Interviewer: What is the target?

Designer: A yippee-like protein from Cryptosporidium, possibly just one domain of it. Its partner here is a 77-residue minibinder.

Interviewer: The target sequence is: MGRPFVLRLNSILQYTCKECGMPLSSQEFLISTHFRGKISNACIFSQVYNVSEGPAEDRLMNTGLYSIVDIYCNDCGTILGWKYEVAYQESQQYKIGKYILERSLLMSNQIHDNSKLYPGS

The starting binder is: QLKNYKLPEKIIVRVIIDEGAEGDYPDGKESYMSEKDLKNMVDALKDKWDISLEPIKNEKGEDVIEVTFLLKEEFKQ

Predicted complex (target, then binder):
């Protein structure tokens, strides 16, 4: 029997904690990679998983005045970034509810998403 | 939009001047900012806030600027 036709697979990037491998987010929740974090470029996500939040604290940053919470990996406790709780300037309100994760603290992996399997069109 | 958002009447933050600082990154209770970036943020925020800056020492003896934001009366809801 010859080789069957090759299915086209819709692979997405999964983001995991570099220290422990905990899945944190995926490409479908990635808003932008053009942010700067403390130690690396950072990714802003609309949704992350398997994290815990610290207490809300006010911070003045280069881009504005915010209330933020630190974001910790549930497994290893690494501080991964922060979540914007409040933005005190109108131009920054789009950040509220969004998560910043440090790029250097993440691994990206291609995964096979069977729920989005696409045969060749 | 901010009109539906009750702004706090007082916010206090602490800043350490670091001329190499870039981007948004909280680290503990003090923010790191260049002097230029701090001035730019004060200028951008003074339309709604009365802003005072006070040099202080933290518990480690480091120089820190304590920045106090007091919401101007016309923006209190």
């Amino acid at each position: 029997m010859g080789r069957p036709f090759v299915l086209r697979l819709n692979s997405i990037l999964q983001y995991t904690c570099k220290e422990c491998g905990m899945p944190l987010s995926s490409q479908e929740f990635l808003i932008s990679t053009h942010f700067r974090g403390k130690i690396s470029n950072a990714c802003i996500f609309s949704q992350v998983y398997n994290v815990s939040e610290g207490p809300a604290e006010d911070r003045l940053m280069n881009t504005g005045l915010y209330s933020i919470v630190d974001i910790y990996c549930n497994d290893c406790g690494t501080i991964l970034g922060w979540k914007y709780e409040v933005a005190y300037q109108e131009s920054q309100q789009y950040k509220i509810g969004k998560y910043i994760l440090e790029r250097s603290l993440l691994m990206s992996n291609q995964i096979h998403d069977n729920s989005k399997l696409y045969p060749g069109s | 939009q901010l009109k539906n958002y009750k702004l706090p009447e007082k916010i206090i933050v602490r800043v350490i001047i670091d001329e190499g600082a870039e981007g948004d990154y909280p680290d503990g209770k003090e923010s790191y900012m260049s002097e230029k970036d701090l001035k730019n943020m004060v200028d951008a925020l003074k339309d709604k806030w009365d802003i005072s800056l006070e040099p202080i020492k933290n518990e480690k003896g480091e120089d820190v600027i304590e920045v106090t934001f007091l919401l101007k009366e016309e923006f209190k809801q």

Where do they meet?

Designer: Along the target's strands and connecting loop from Asp58 to Leu65, flanked by loops carrying Arg36, Lys38 and Tyr88. All structures and effects on binding here are computed estimates, not measurements.

Interviewer: The first round is P8W. True or false: it changes binding very little.

Designer: False; predicted binding deteriorates. The binder's Pro8 lies in a loop against target Tyr88. Tryptophan keeps that contact and reaches target Val86, but binder Tyr5 leaves Val86, and binder Pro26 leaves target Arg59 and Met61. The bulky ring may displace more than it adds, so we keep the starting design.

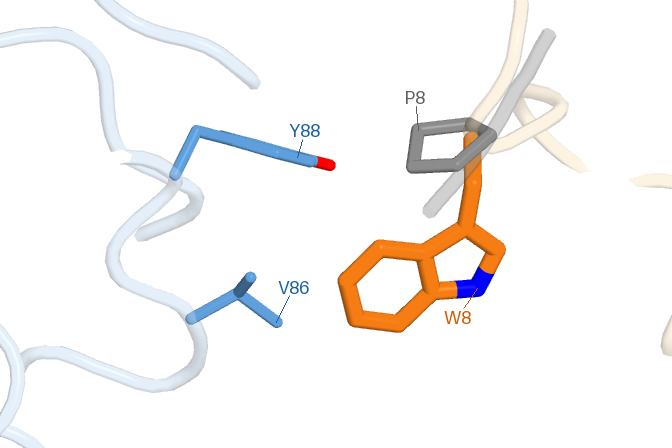
P8W beside target Val86 and Tyr88, with the old side chain gray, the new one orange and target residues blue. Only one of the repeated predictions is pictured each time, with dashes for its possible hydrogen bonds; the discussion ignores those that don't recur across predictions.

Interviewer: Which way does E22P/Y25R/S31H shift affinity?

Designer: Downward; affinity likely drops. In a binder loop, Glu22 forms a salt bridge with target Arg36, and Tyr25 rests on target Gly37, Lys38 and Trp82. In the second strand, Ser31 hydrogen-bonds to the backbone of target Leu60. The variant has no reliable bound structure, and I can't separate the mutations' effects.

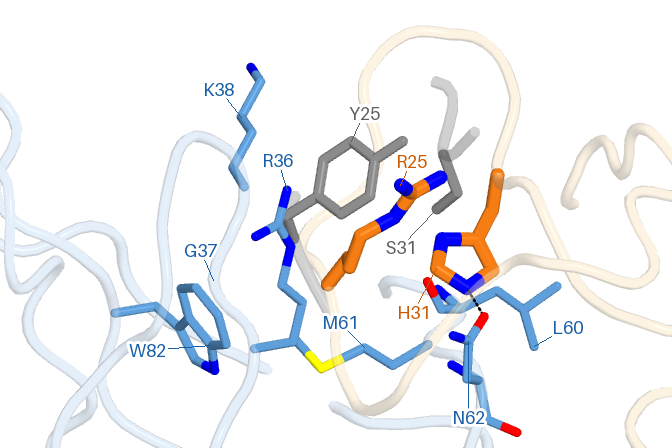
Y25R and S31H with target Arg36, Gly37, Lys38, Leu60, Met61, Asn62 and Trp82.

Interviewer: Should I expect L38I to boost binding?

Designer: No, expect a decline. Leu38, in the binder's helix, only grazes target Leu60, and with isoleucine the binder's placement becomes uncertain. Isoleucine branches close to the backbone and suits helices less well, which might matter more than that faint contact.

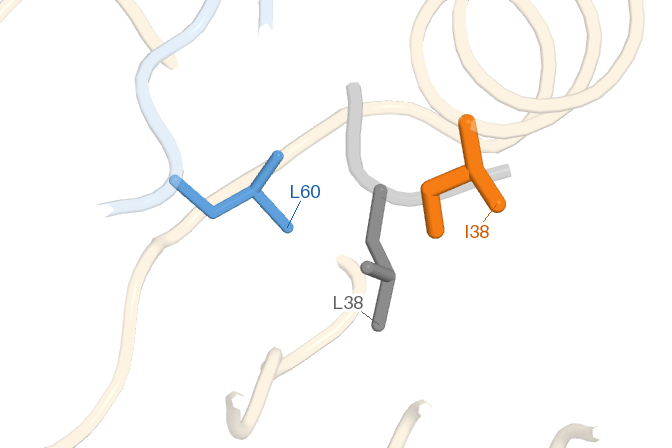
L38I near target Leu60.

Interviewer: Is S31Q tolerated without loss of affinity?

Designer: No, predicted affinity falls sharply. The binder's short Ser31 reaches the backbone of target Leu60, whereas the glutamine variant finds no dependable docking position. Glutamine can hydrogen-bond too, so I suspect it is too long for this spot. The starting design remains the running best.

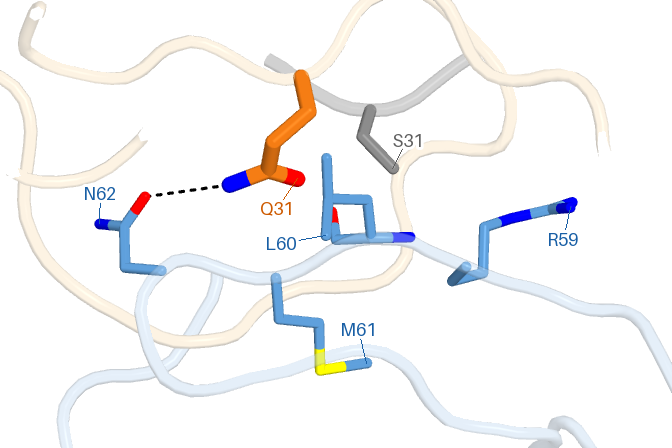
S31Q beside target Arg59, Leu60, Met61 and Asn62.

Interviewer: True or false: compared with the running best, E22K makes little difference.

Designer: False; modelled binding improves. The binder gives up Glu22's salt bridge with target Arg36, and lysine only brushes target Arg36, Gly37 and Lys38. Binder Lys29 gains contact with target Glu57, while binder Tyr5 and Pro26 lose some packing. These contacts don't readily explain the gain, but the salt bridge appears dispensable. E22K is carried forward.

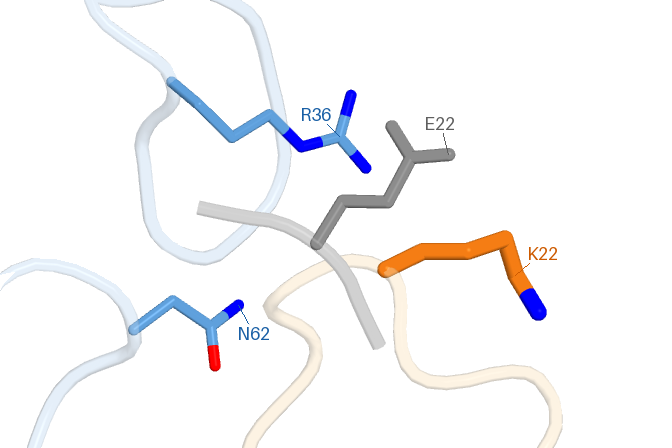
E22K with target Arg36 and Asn62.

Interviewer: Predict the direction in which V15L/G23E/D24L shifts affinity.

Designer: Steeply downward, by the prediction. Val15, in the binder's first strand, lightly touches target Leu60. In the binder's loop, Gly23 skims target Arg36, and Asp24 makes a backbone-to-backbone hydrogen bond with target Lys38. No convincing complex emerges after the changes. Losing glycine's flexibility or aspartate's charge beside these basic residues could hurt, but neither is tested alone here.

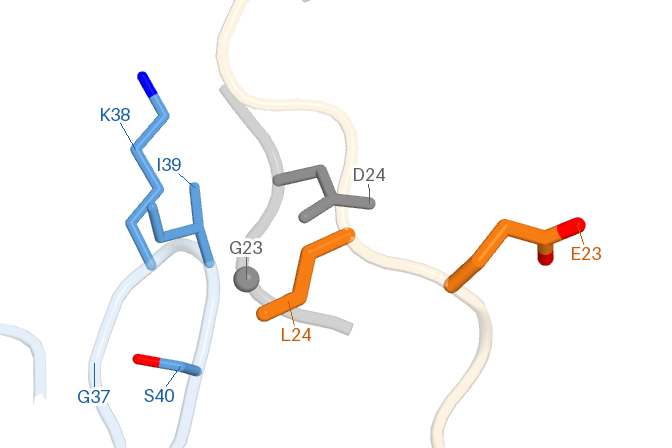
D24L and G23E near target Gly37, Lys38, Ile39 and Ser40.

Interviewer: Should I expect a boost from Q1D/G20K/M41G?

Designer: Yes, a boost is predicted. Binder positions 1 and 20 make no lasting target contact before or after. Met41, in the binder's helix, lies against target Leu60, Asn62, Thr63 and Gly64; glycine instead forms a backbone hydrogen bond with Asn62. Binder Asp37 gains a salt bridge with target Arg36 and binder Leu45 reaches Gly64, though Ser31 loses its hydrogen bond. Perhaps the helix settles closer, but the credit belongs to the trio, which joins the running best.

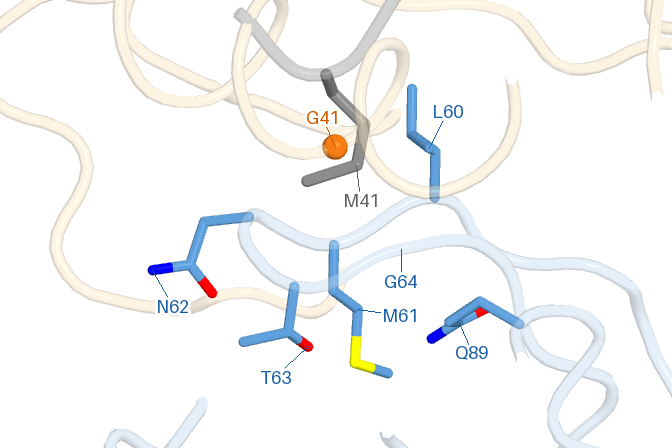
M41G facing target Leu60 through Gly64, and Gln89.

Interviewer: Is G23S tolerated?

Designer: No, some affinity is expected to be lost. The binder's Gly23 skims target Arg36, Gly37 and Lys38, while serine brushes only Lys38. Binder Ser31 recovers its hydrogen bond, but the Asp37 salt bridge and Gly41 backbone bond disappear. The loop may need a shape that glycine adopts more easily, so glycine stays.

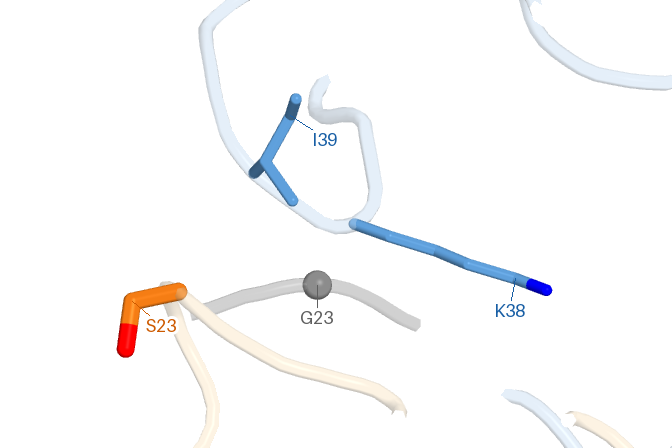
G23S near target Lys38 and Ile39, with the old binder laid onto the new pose.

Interviewer: True or false: I11V changes binding very little.

Designer: True, as modelled. Ile11, in the binder's first strand, contacts target Asp58, Leu65 and Tyr88. Valine, one carbon smaller, no longer reaches Tyr88 but holds the other two, which seems sufficient. With nothing gained, we keep isoleucine.

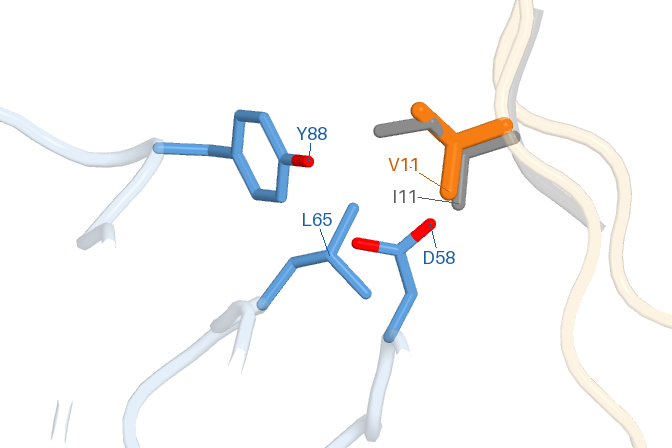
I11V with target Asp58, Leu65 and Tyr88.

Interviewer: Which way does A44V move affinity?

Designer: Neither way; affinity is likely unchanged. Ala44, in the binder's helix, is just within reach of target Thr63, Gly64 and Gln89, and valine presses against them more fully. There is room, but a greasier side chain may earn little on this fairly polar surface. Alanine stays.

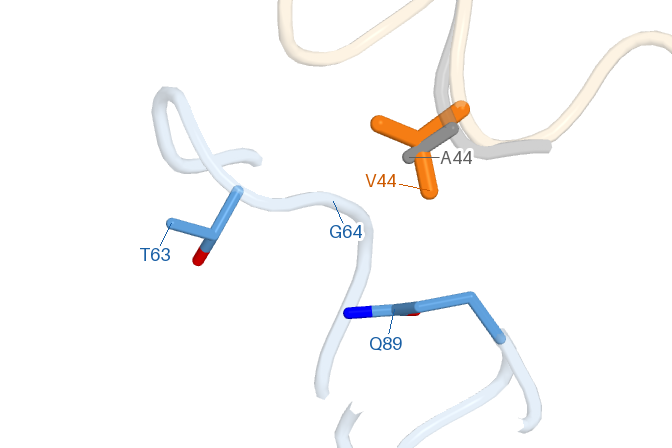
A44V facing target Thr63, Gly64 and Gln89.

Interviewer: Should I expect G41N to strengthen binding?

Designer: No, expect about the same. In place of the binder's backbone bond to target Asn62, asparagine touches target Leu60 and hydrogen-bonds to the backbones of Met61 and Gly64. Binder Ser31 regains its bond, while Asp37 loses its salt bridge and Leu45 leaves Gly64. It looks like an even trade, and we keep glycine.

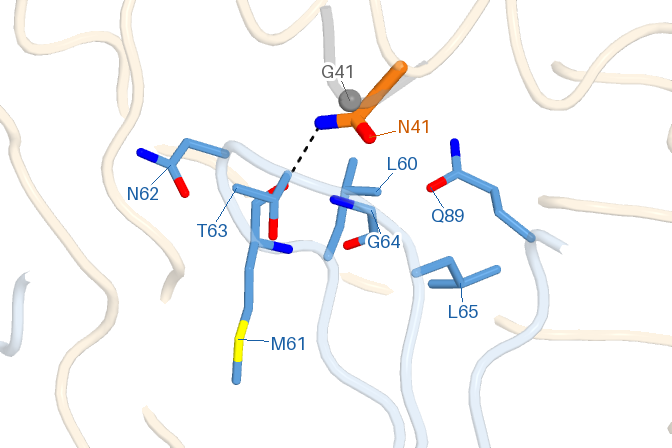
G41N beside target Leu60 through Leu65, and Gln89.

Interviewer: Is L2F tolerated without loss of affinity?

Designer: Yes, with predicted affinity about unchanged. Leu2, near the binder's N-terminus, rests on target Gln93. Phenylalanine finds no stable partner, and binder Tyr5 slips off target Val86. These peripheral contacts probably contribute little. Leucine stays.

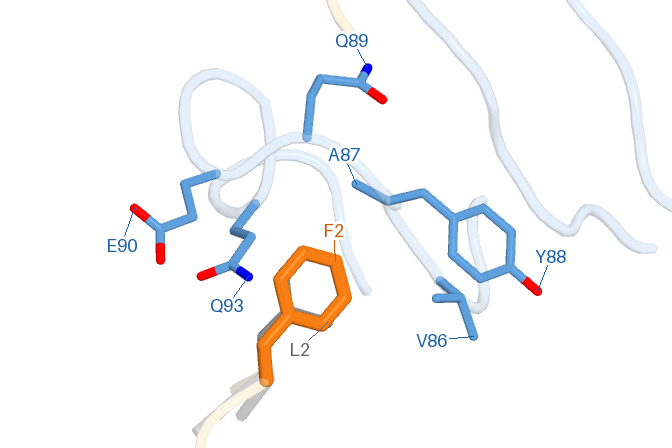
L2F near target Val86 through Glu90, and Gln93.

Interviewer: True or false: Y25S leaves binding much as it is.

Designer: False; computed binding improves. Binder Tyr25 leans on target Lys38, whereas serine makes no persistent contact. Binder Asp24 now leaves target Met61 and forms salt bridges with Lys38 and Arg59, and binder Lys22 meets target Ile39. Binder Asp27 loses its own bridge to Lys38, and Tyr5 leaves target Val86. Removing the ring may free the loop to place Asp24 between two positive charges. This becomes the running best.

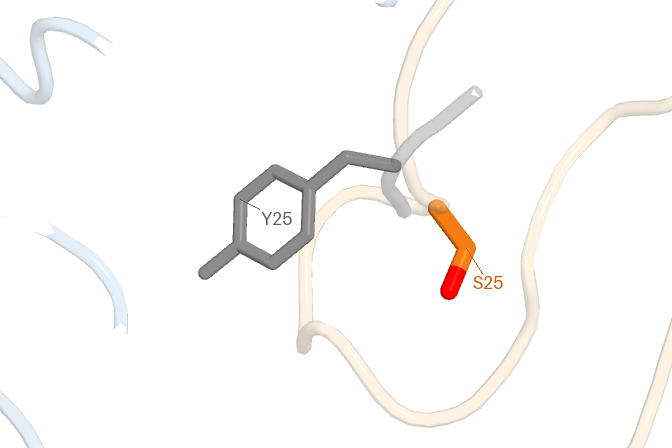
Y25S with the old binder laid onto the new pose and no target residue close enough to be drawn.

Interviewer: Predict the direction for M33Y.

Designer: Downward, and the predicted drop is large. Met33, in the binder's second strand, lies over target Leu60 and Met61. Tyrosine keeps both contacts and adds hydrogen bonds to their backbones, so the contacts alone don't account for the result. A rigid ring may fit less comfortably than flexible methionine.

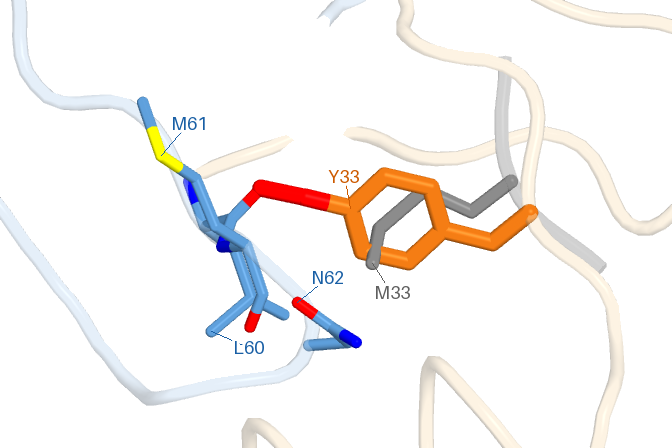
M33Y against target Leu60, Met61 and Asn62.

Interviewer: Should I expect D37W to boost binding?

Designer: No, a decline is predicted. Asp37, in the binder's helix, pairs with target Arg36 and touches target Asn62. Tryptophan contacts both but cannot form the salt bridge. Charge pairing seems worth more than bulk at this polar spot, so aspartate stays.

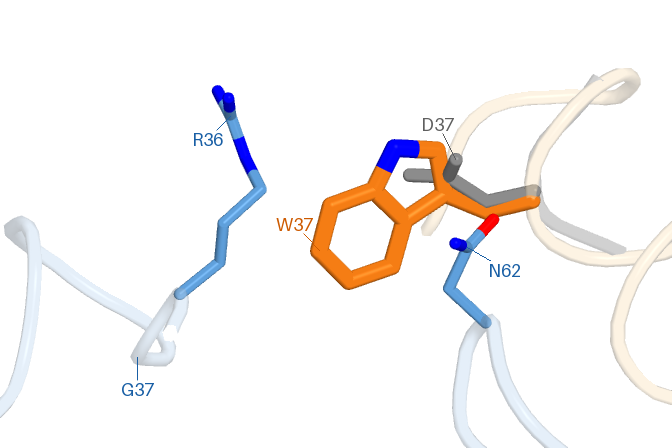
D37W with target Arg36, Gly37 and Asn62.

Interviewer: Is L38F tolerated?

Designer: Yes, with little change in expected affinity. Phenylalanine turns the faint contact between binder Leu38 and target Leu60 into real packing, but binder Val13 and Phe69 both lose hold of Leu60. The ring seems merely to take their place. Since this larger residue fits, isoleucine's earlier trouble was probably shape. We keep leucine.

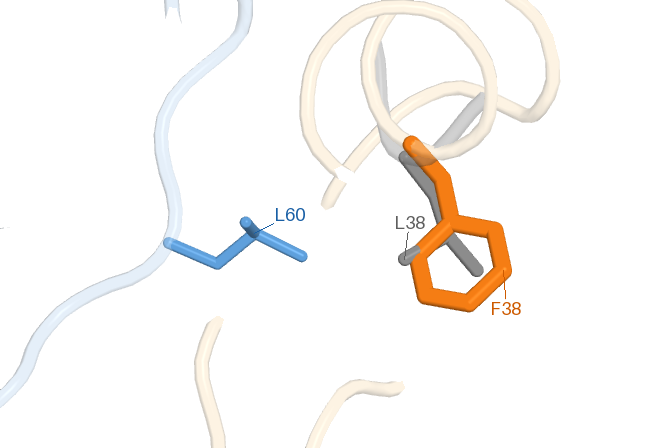
L38F beside target Leu60.

Interviewer: True or false: V13L/G41M/W49Y changes binding very little.

Designer: False; predicted binding deteriorates badly. In the binder's strands, Val13 contacts target Asp58 and Leu60, and Trp49 contacts target Tyr88. Binder Gly41 by now only skims target Leu60, Met61, Asn62 and Gly64. The variant cannot be placed with any certainty. Leucine and methionine might crowd Leu60 while tyrosine alters the fit at Tyr88, but earlier designs dock with Met41, and no single mutation can be blamed.

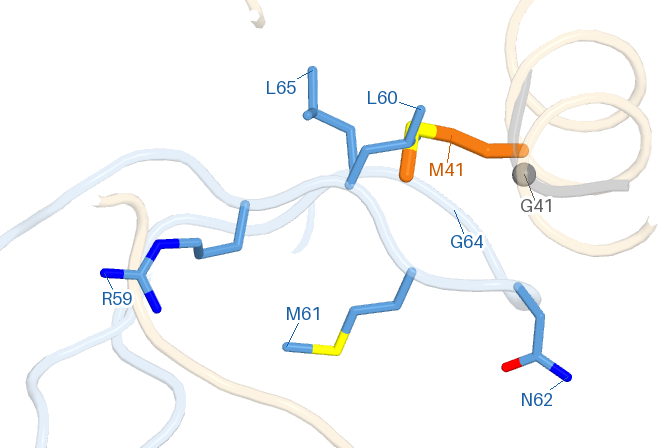
G41M with target Arg59, Leu60, Met61, Asn62, Gly64 and Leu65, the variant laid onto the earlier design's pose.

Interviewer: Which design comes out best overall?

Designer: The one carrying Q1D/G20K/E22K/Y25S/M41G. It is predicted to bind far better than the start, with a confidently modelled interface.

Its sequence is: DLKNYKLPEKIIVRVIIDEKAKGDSPDGKESYMSEKDLKNGVDALKDKWDISLEPIKNEKGEDVIEVTFLLKEEFKQ

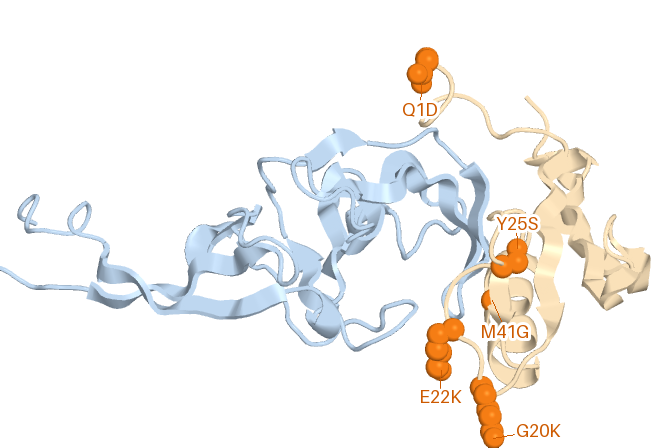
The final complex, with the target pale blue, the binder pale orange and side chains that differ from the start as orange spheres.

Interviewer: What does this target want from a binder?

Designer: The predictions favor a closely fitted hydrophobic surface. Binder Ile11, Val13, Met33, Leu45 and Phe69 cover the patch around target Leu60, Met61 and Leu65, while binder Pro8, Ile11, Leu45 and Trp49 surround target Tyr88. Valine serves about as well as isoleucine at binder position 11.

Beside that patch, they favor acidic side chains in particular places: binder Asp24 for target Lys38 and Arg59, and binder Asp37 for target Arg36. Binder position 22 does better with lysine than glutamate. Small residues suit the binder elsewhere, with glycine at 23, serine at 25 and 31, and glycine or asparagine at 41.

They disfavor large rings at binder positions 8, 33 and 37, glutamine at 31 and isoleucine at 38. Extra contacts alone bring no reliable predicted gain, so check what each new side chain costs its neighbors.